# Reading the interface of a minibinder against an Arthrobacter DUF6966 protein

The starting design is a 69-residue minibinder that lays its second and third helices, and the loop connecting them, against a DUF6966 domain-containing protein from Arthrobacter. Every structure and binding effect here comes from computation, not measurement.

Target sequence: MTSRMAQRAADLAMLLGRYGYESEERYFKSVRASLARAEGDPDALKDVSRSILSAYRGMGSLNDLVIMADGQVDMSANDELTLLLRQLRTTAIELATGGPLR

Starting design: MTREEILERLRRFLEAAEAGGPREALRVFREFRRFYDEISDEDLAGDAEIQDAIDAIFRRRYEVLAELQ

Modelled complex:
């Protein structure tokens, strides 16, 4: 569960770094590091998950990202971004709210 | 809010974003963002149809932004 979430964060960092979104790349690298530190600690994993979810809300949040290449909206990159953000969000919600078994 | 109420609102947002011009679509997306912030994490987690509807609205936003270039 957490390794899958860490992989999605790594995928997001790689995608965003490739297109020059360095601040967002750094954010997702920090998410991956936070997940590694929280490994084996359920309360810490919930805290990291809630922090991730807070980044999806409000103005200027992750949901507001648009990947531009050569001055144009890159549709395939934004489709990949949407998929990765959905996957990370879904896992974070499961960890923050107690998961499917509960 | 009930699942059906959430889905109806999301479908209306997508329809509105598709019906108008780019400026109206951008206004719709701001209203959608406020609504998104009201949906609980629990409601988001449990429903693939809600997630699919949300993703469709964000995909429409990328299309509109591409048109405005």
């Amino acid at each position: 569960m957490t390794s899958r979430m860490a992989q999605r964060a790594a995928d997001l960092a790689m995608l965003l770094g490739r297109y020059g979104y360095e601040s967002e790349e750094r954010y997702f690298k920090s998410v991956r590091a936070s997940l590694a530190r929280a490994e084996g600690d359920p309360d810490a994993l919930k805290d990291v998950s809630r922090s991730i979810l807070s980044a999806y809300r409000g103005m200027g949040s992750l949901n507001d990202l648009v990947i531009m290449a050569d001055g144009q909206v890159d549709m395939s990159a934004n489709d990949e971004l949407t998929l990765l953000l959905r996957q990370l969000r879904t896992t974070a919600i499961e960890l923050a709210t107690g998961g499917p078994l509960r | 809010m009930t699942r059906e109420e959430i889905l109806e609102r999301l479908r209306r947002f997508l329809e509105a974003a598709e019906a108008g011009g780019p400026r109206e679509a951008l206004r719709v997306f701001r209203e959608f963002r406020r609504f998104y912030d009201e949906i609980s994490d629990e409601d988001l987690a449990g429903d693939a149809e809600i997630q699919d509807a949300i993703d469709a609205i964000f995909r429409r936003r990328y299309e509109v932004l591409a048109e405005l270039q």

Binder helix 2 meets the target loop containing R57 and G58, and the connecting loop rests on target I93 and T97. Helix 3 pairs its aspartates with target R86 and R89, then sets binder Y62 against target V66, M75 and N78. Each design adds substitutions to the template, the best design so far, and is compared with it.

## The helix faces and the binder's tip

Q: Where does the design with D55->V and A66->M stand relative to the template?

A: Behind it in predicted binding. On binder helix 3, V55 still rests on target T82 but gives up the aspartate's salt bridges to target R86 and R89. Binder M66 keeps target V73 and also reaches M75. Lost charge pairing is the likelier cost, though the substitutions are not tested separately.

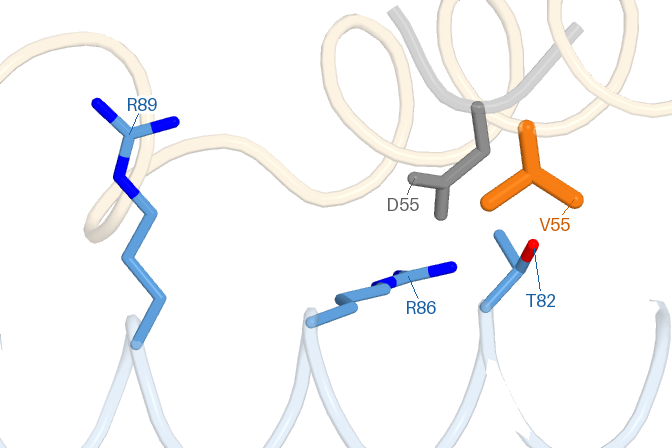
D55->V beside target T82, R86 and R89, with the old side chain gray, the new one orange and target residues blue. Dashes in these pictures mark polar contacts in a single prediction; the text counts only contacts that most of the models share.

Q: Is it true that R33->F and D55->Q would leave binding unaffected?

A: Yes, essentially, in the prediction. On helix 2, binder R33 hydrogen-bonds to target G58 and S61 and pairs with D64, whereas the phenylalanine simply leans on target N63. Binder Q55 keeps target T82 and hydrogen-bonds to R86, suggesting that a polar group can stand in for the acid. The template stays.

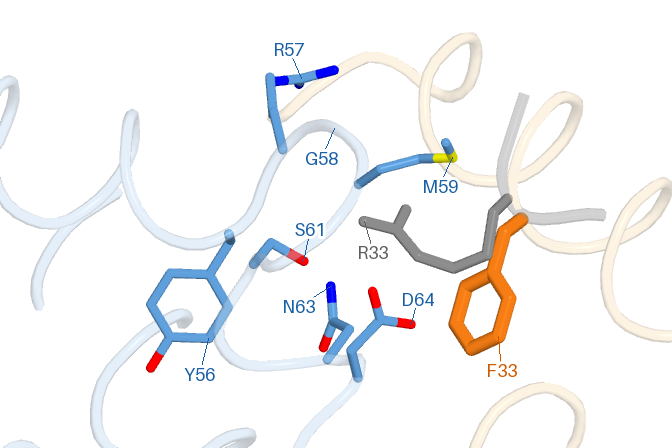
R33->F near target G58, S61, N63 and D64.

Q: Do D37->T and Q69->D make this a weaker binder?

A: Yes, it is predicted to be far weaker. In the template, binder D37 on helix 2 lies against target R57 and hydrogen-bonds to the G58 backbone, while the binder's terminal Q69 touches target Q72 and V73. The new design cannot be placed reliably, so its contacts cannot tell us which substitution is responsible.

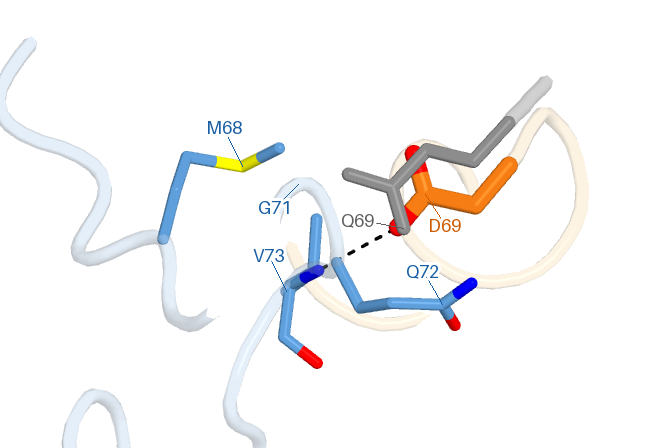
Q69->D with target M68, G71, Q72 and V73.

Q: How does the design with D37->E and A66->G compare with the template?

A: It is computed to be level, and is not kept. Binder E37 reproduces the aspartate's contacts with target R57 and G58, so a longer acid seems to fit. Binder G66, lacking a side chain, only grazes target V73, which suggests that the alanine's contact is dispensable.

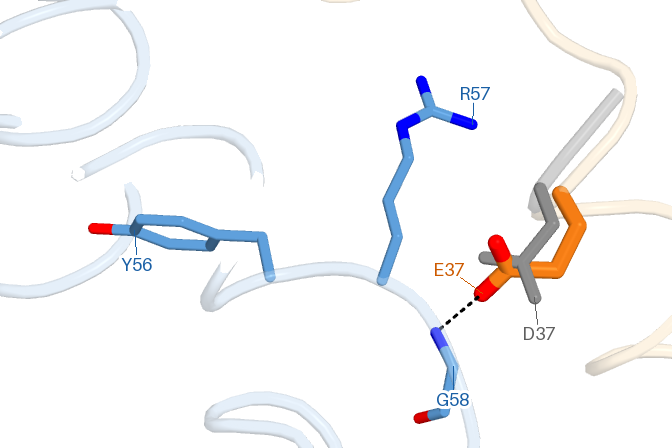
D37->E beside target Y56, R57 and G58.

Q: Would binding stay the same with D37->E and Q69->L?

A: Yes, predicted binding hardly moves. Binder E37 again preserves the contacts with target R57 and G58. At the binder's tip, L69 leaves target Q72 and V73 for M68, a reasonable hydrophobic pairing that brings no evident advantage.

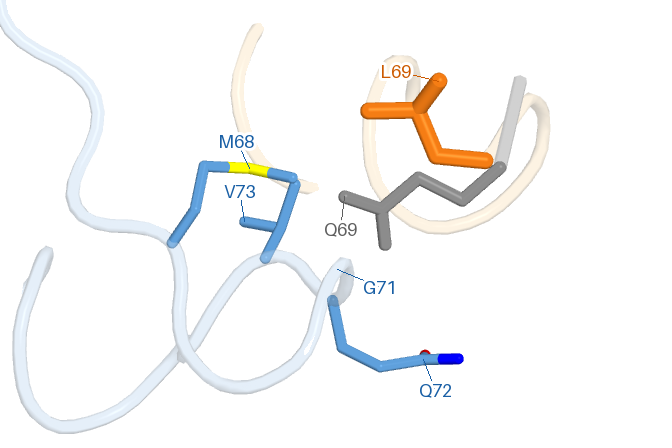
Q69->L near target M68, Q72 and V73.

## Around the target's R57 and V66 loops

Q: Is binding weakened by I39->S and Y62->E?

A: Yes, the predicted loss is large, and no dependable bound arrangement emerges. Binder I39, in the connecting loop, bonds to target R57 through its backbone, which serine could also do. Binder Y62 spreads its ring over target V66, M75 and N78. Putting a charge on that largely nonpolar patch is the more plausible problem.

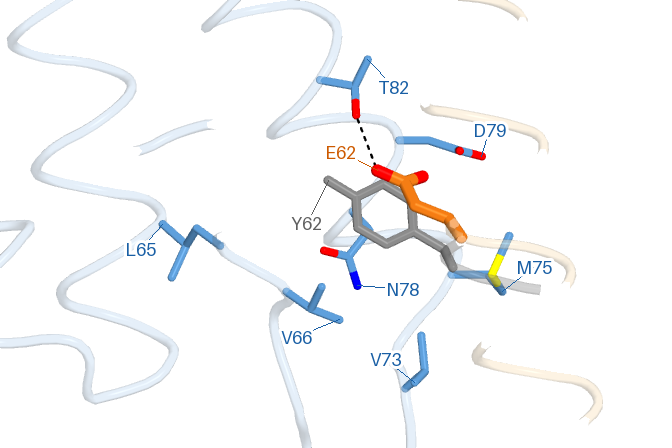
Y62->E among target L65, V66, M75 and N78.

Q: Where do D52->Q and R61->V leave the binder relative to the template?

A: Far behind, by prediction. On helix 3, binder D52 forms a salt bridge with target R86, while binder R61 only brushes the target stretch from N63 to V66. Each substitution removes a charge, but without a trustworthy model of the new complex the cause stays open.

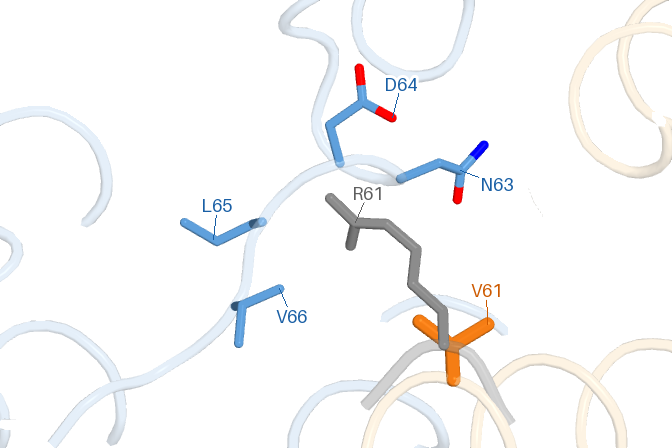
R61->V alongside target N63, D64, L65 and V66.

Q: Is it true that D37->F and E42->Q would make no difference to binding?

A: No, binding is expected to drop, and the binder's placement becomes uncertain. In the template, binder D37 meets target R57, and binder E42 in the loop touches target T97. Designs with glutamate at 37 hold level while those with threonine or phenylalanine fall, hinting that an acid suits the neighbouring arginine.

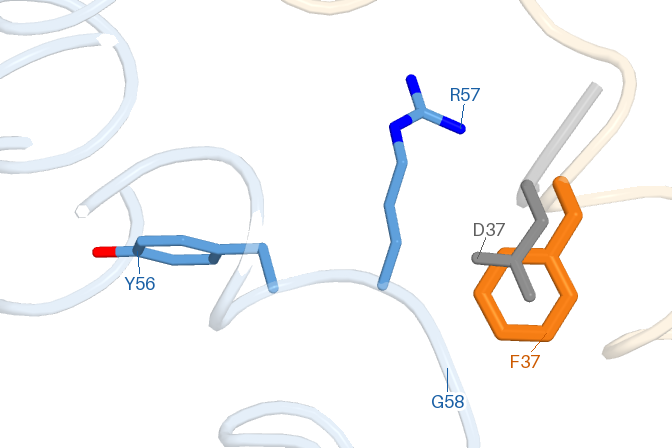
D37->F next to target Y56, R57 and G58.

Q: Do D52->Y and R61->L weaken the binder?

A: Yes, greatly, according to the prediction. Tyrosine cannot reproduce binder D52's salt bridge to target R86, and leucine offers no polar group toward target N63 and D64. No reliable complex is obtained. At least one of these binder positions appears to matter, but changing them together hides which.

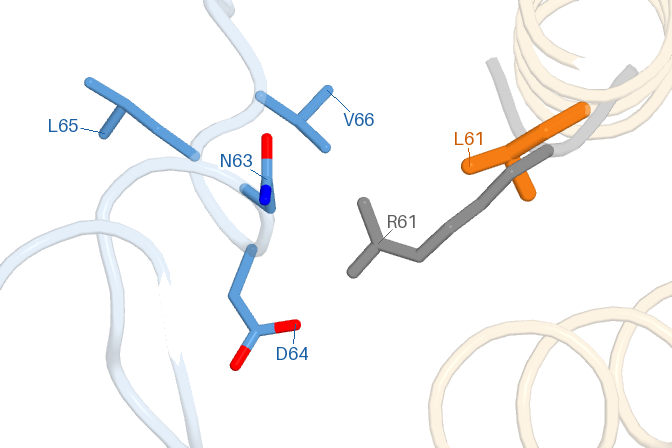
R61->L with the target stretch from N63 to V66.

Q: Where does the design with R33->A and F58->M stand against the template?

A: Level in modelled binding, so the template stays. Binder A33 loses the arginine's links to target G58, S61 and D64, while M58 on binder helix 3 touches target N63 as phenylalanine does. Binder Y36 gains packing against target Y56 and R57. Either that compensates, or the arginine contributes less than its contacts suggest.

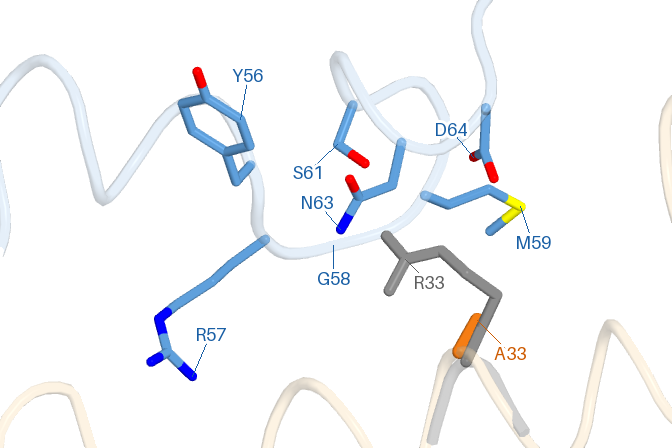
R33->A near target G58, S61 and D64.

## The connecting loop and helix 3

Q: Would E42->K and Q69->E leave binding as it is?

A: Yes, it is predicted to be essentially unaffected. Binder K42 loses steady contact with target T97. Binder E69 keeps target Q72 and V73 and adds a hydrogen bond to the V73 backbone. Both positions seem tolerant of a change in charge, and neither substitution is kept.

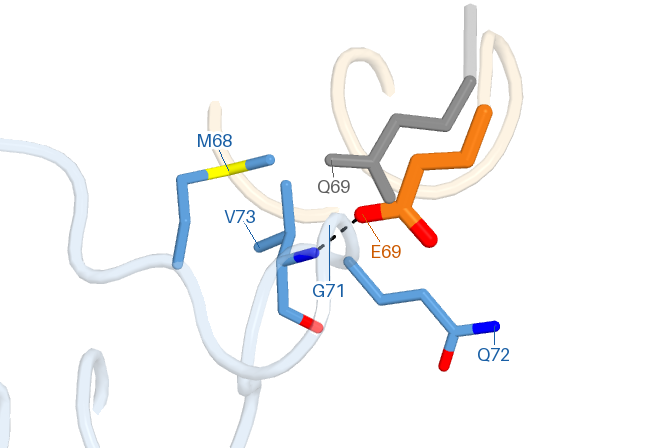
Q69->E beside target G71, Q72 and V73.

Q: Do A45->R and D47->F make this a weaker binder?

A: No, a far stronger one by prediction, and this design becomes the template. In the connecting loop, binder A45 touches only target I93. Arginine extends along target I93, E94, T97 and L101, forms a salt bridge with E94, and hydrogen-bonds to T97 and the backbone of G98 and G99.

A target helix ends here, and the exposed carbonyls at such ends suit arginine's positive, hydrogen-donating tip. Binder position 47 has no stable target contact before or after, so R45 is the likelier source of the gain, although no design isolates it.

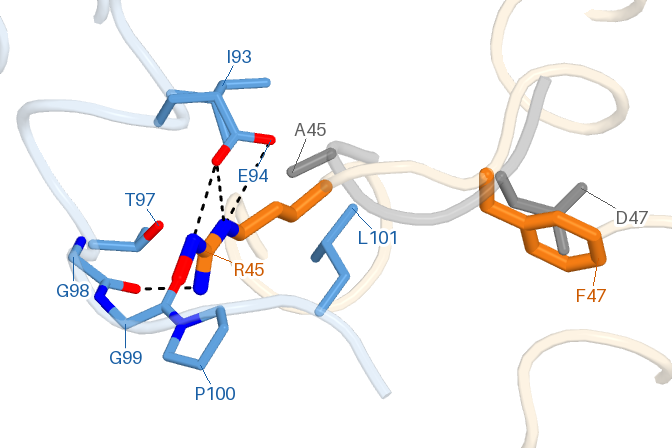
A45->R and D47->F with target I93, E94, T97, G98, G99 and L101.

Q: How does the design with L44->E and F58->Y compare with this template?

A: It falls behind in computed binding. Binder E44 keeps the leucine's contact with target I93 and adds a salt bridge to R89, while binder Y58 stays on target N63. Binder R33 and Y36 lose hydrogen bonds elsewhere. Perhaps a charge beside the nonpolar isoleucine costs more than the bridge returns.

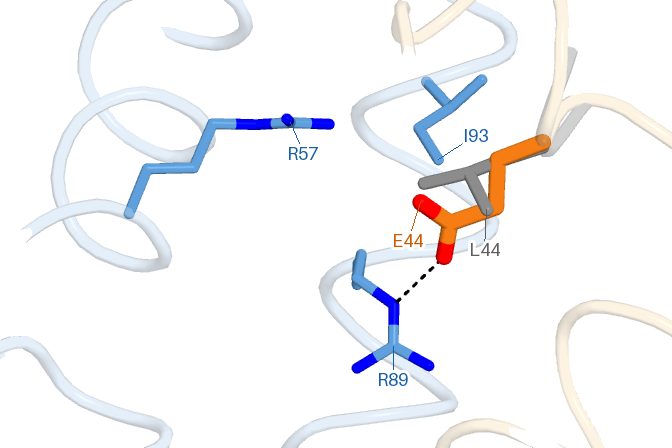
L44->E among target R57, R89 and I93.

Q: Is it true that E42->K and A66->L would leave binding unchanged?

A: Yes, the prediction is about the same, and the template stays. Binder position 42 only skims target T97 with either charge. Binder L66 retains target V73 and adds M75, but extra hydrophobic contact at this end of helix 3 seems to earn little.

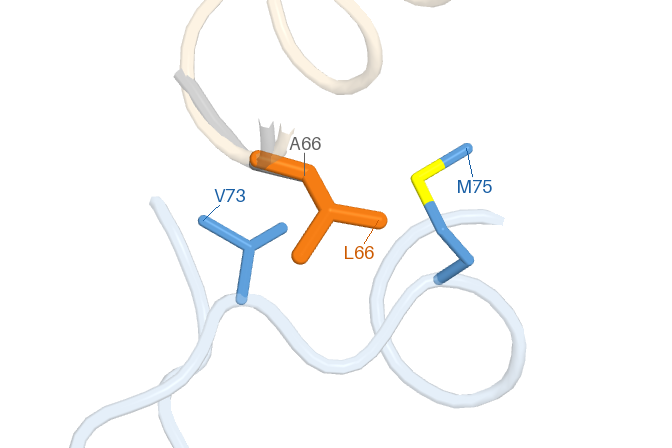
A66->L beside target V73 and M75.

Q: Is the binder weaker with S40->D and A48->E?

A: Yes, it is modelled as weaker. Binder loop position 40 remains at the fringe of target R57. On helix 3, binder E48 turns a faint contact with target R86 into a salt bridge, while binder Q51 loses its hydrogen bond to that arginine. The new acid may be competing for a partner already in use.

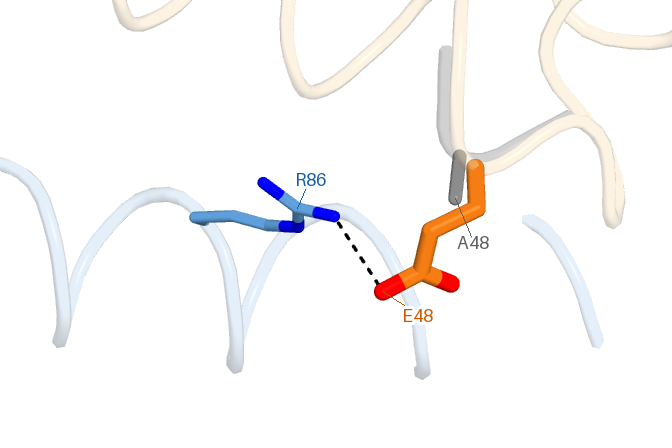
A48->E next to target R86.

Q: Where do Q51->E and F58->Q put the binder relative to the template?

A: Ahead in predicted binding, and both substitutions join the template. On helix 3, binder E51 trades the glutamine's hydrogen bonds to target R86 and T90 for a salt bridge with R89. Binder Q58 replaces packing against target N63 with a hydrogen bond to its backbone, and binder R61 gains a bond there too.

Either substitution could supply the better polar match. Binder R33 and Y36 lose the same hydrogen bonds as with L44->E and F58->Y, so those losses alone are unlikely to explain that earlier drop.

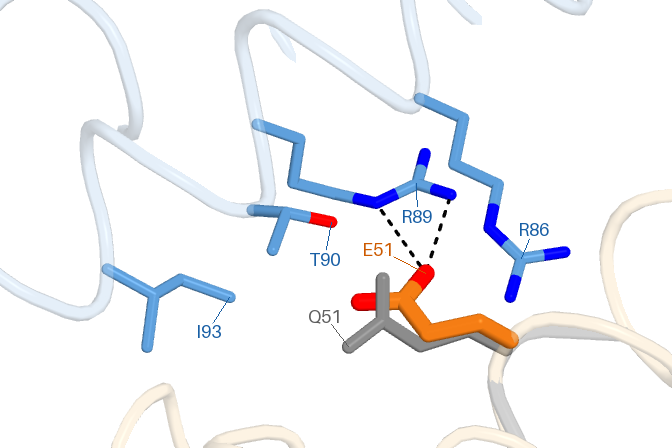
Q51->E among target R86, R89, T90 and I93.

## Binder R61, Y62 and their surroundings

Q: Would binding be unaffected by F29->L and Y62->F?

A: Yes, essentially, as computed, and neither is kept. Binder position 29 on helix 2 has no lasting target contact in either form. Binder F62 covers target V66, M75 and N78 just as tyrosine does, suggesting that the ring matters more than the hydroxyl.

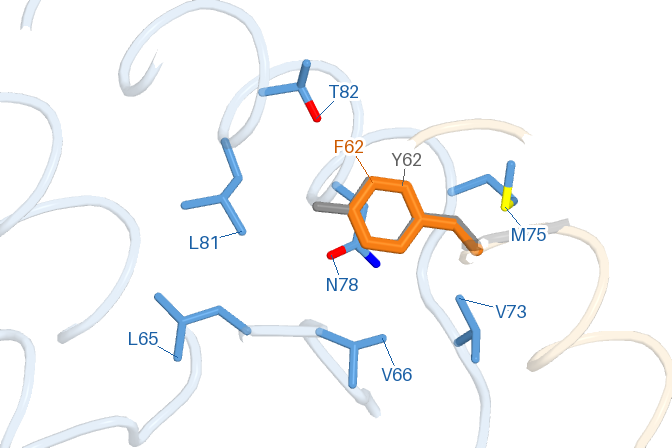
Y62->F against target V66, M75 and N78.

Q: Do S40->Y and R61->Q make the binder weaker?

A: Yes, much weaker in the prediction, with no convincing placement on the target. In this template, binder R61 hydrogen-bonds to the backbone of target N63, D64 and L65, a span that the shorter, neutral glutamine may not cover. Every design replacing R61 fares badly, though here a bulky binder Y40 near target R57 could also contribute.

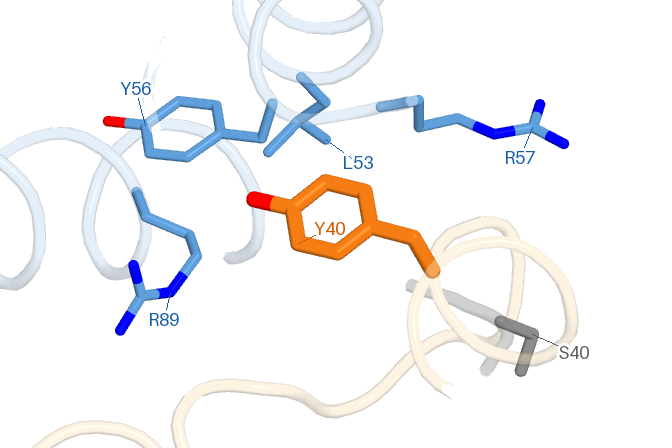
S40->Y near target L53, Y56, R57 and R89.

Q: Where does the design with Y62->F and Q69->N stand relative to the template?

A: Level with it in predicted binding, so the template stays. Binder F62 again preserves the packing against target V66, M75 and N78. Binder N69 exchanges contact with target Q72 and V73 for a hydrogen bond to the G71 backbone, consistent with a permissive tip.

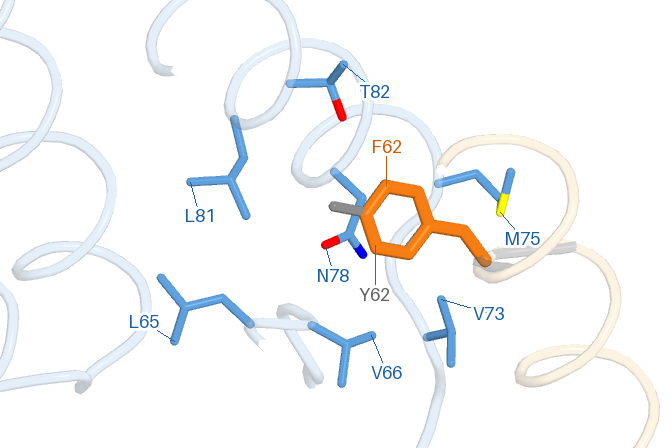
Y62->F with target V66, M75, N78 and T82.

## What this target wants from a binder

The best design overall carries A45->R, D47->F, Q51->E and F58->Q. It is predicted to bind far better than the starting design, and its interface is modelled with confidence.

Final design: MTREEILERLRRFLEAAEAGGPREALRVFREFRRFYDEISDEDLRGFAEIEDAIDAIQRRRYEVLAELQ

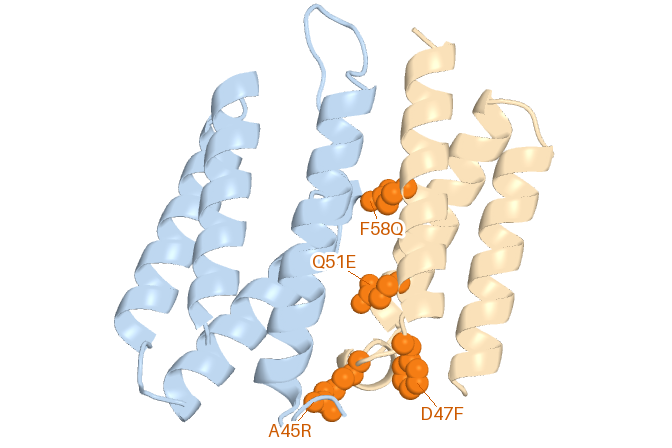
The whole final complex, with the target pale blue, the binder pale orange and side chains that differ from the start as orange spheres.

The predictions favor an arginine at binder position 45, reaching past target I93 to the backbone of G98 and G99. They also favor acids at binder 51, 52 and 55 facing target R86 and R89, with glutamine tolerated at 55. The target backbone from N63 to L65 appears to suit hydrogen-bond donors, supplied by binder Q58 and R61. Binder 37 fares best as an acid beside target R57, and binder 62 as an aromatic ring over target V66 and M75. Because substitutions come in pairs, these individual preferences remain inferences.

Binder positions 33, 42, 66 and 69 accept varied side chains with little predicted change. The predictions disfavor designs that replace binder R61, put a charge at the nonpolar contacts of 44 or 62, or swap the acids at 37, 52 or 55 for hydrophobic residues. They also caution against adding acids merely because a target arginine is near: binder E44 and E48 each form a new salt bridge in a design predicted to bind more weakly.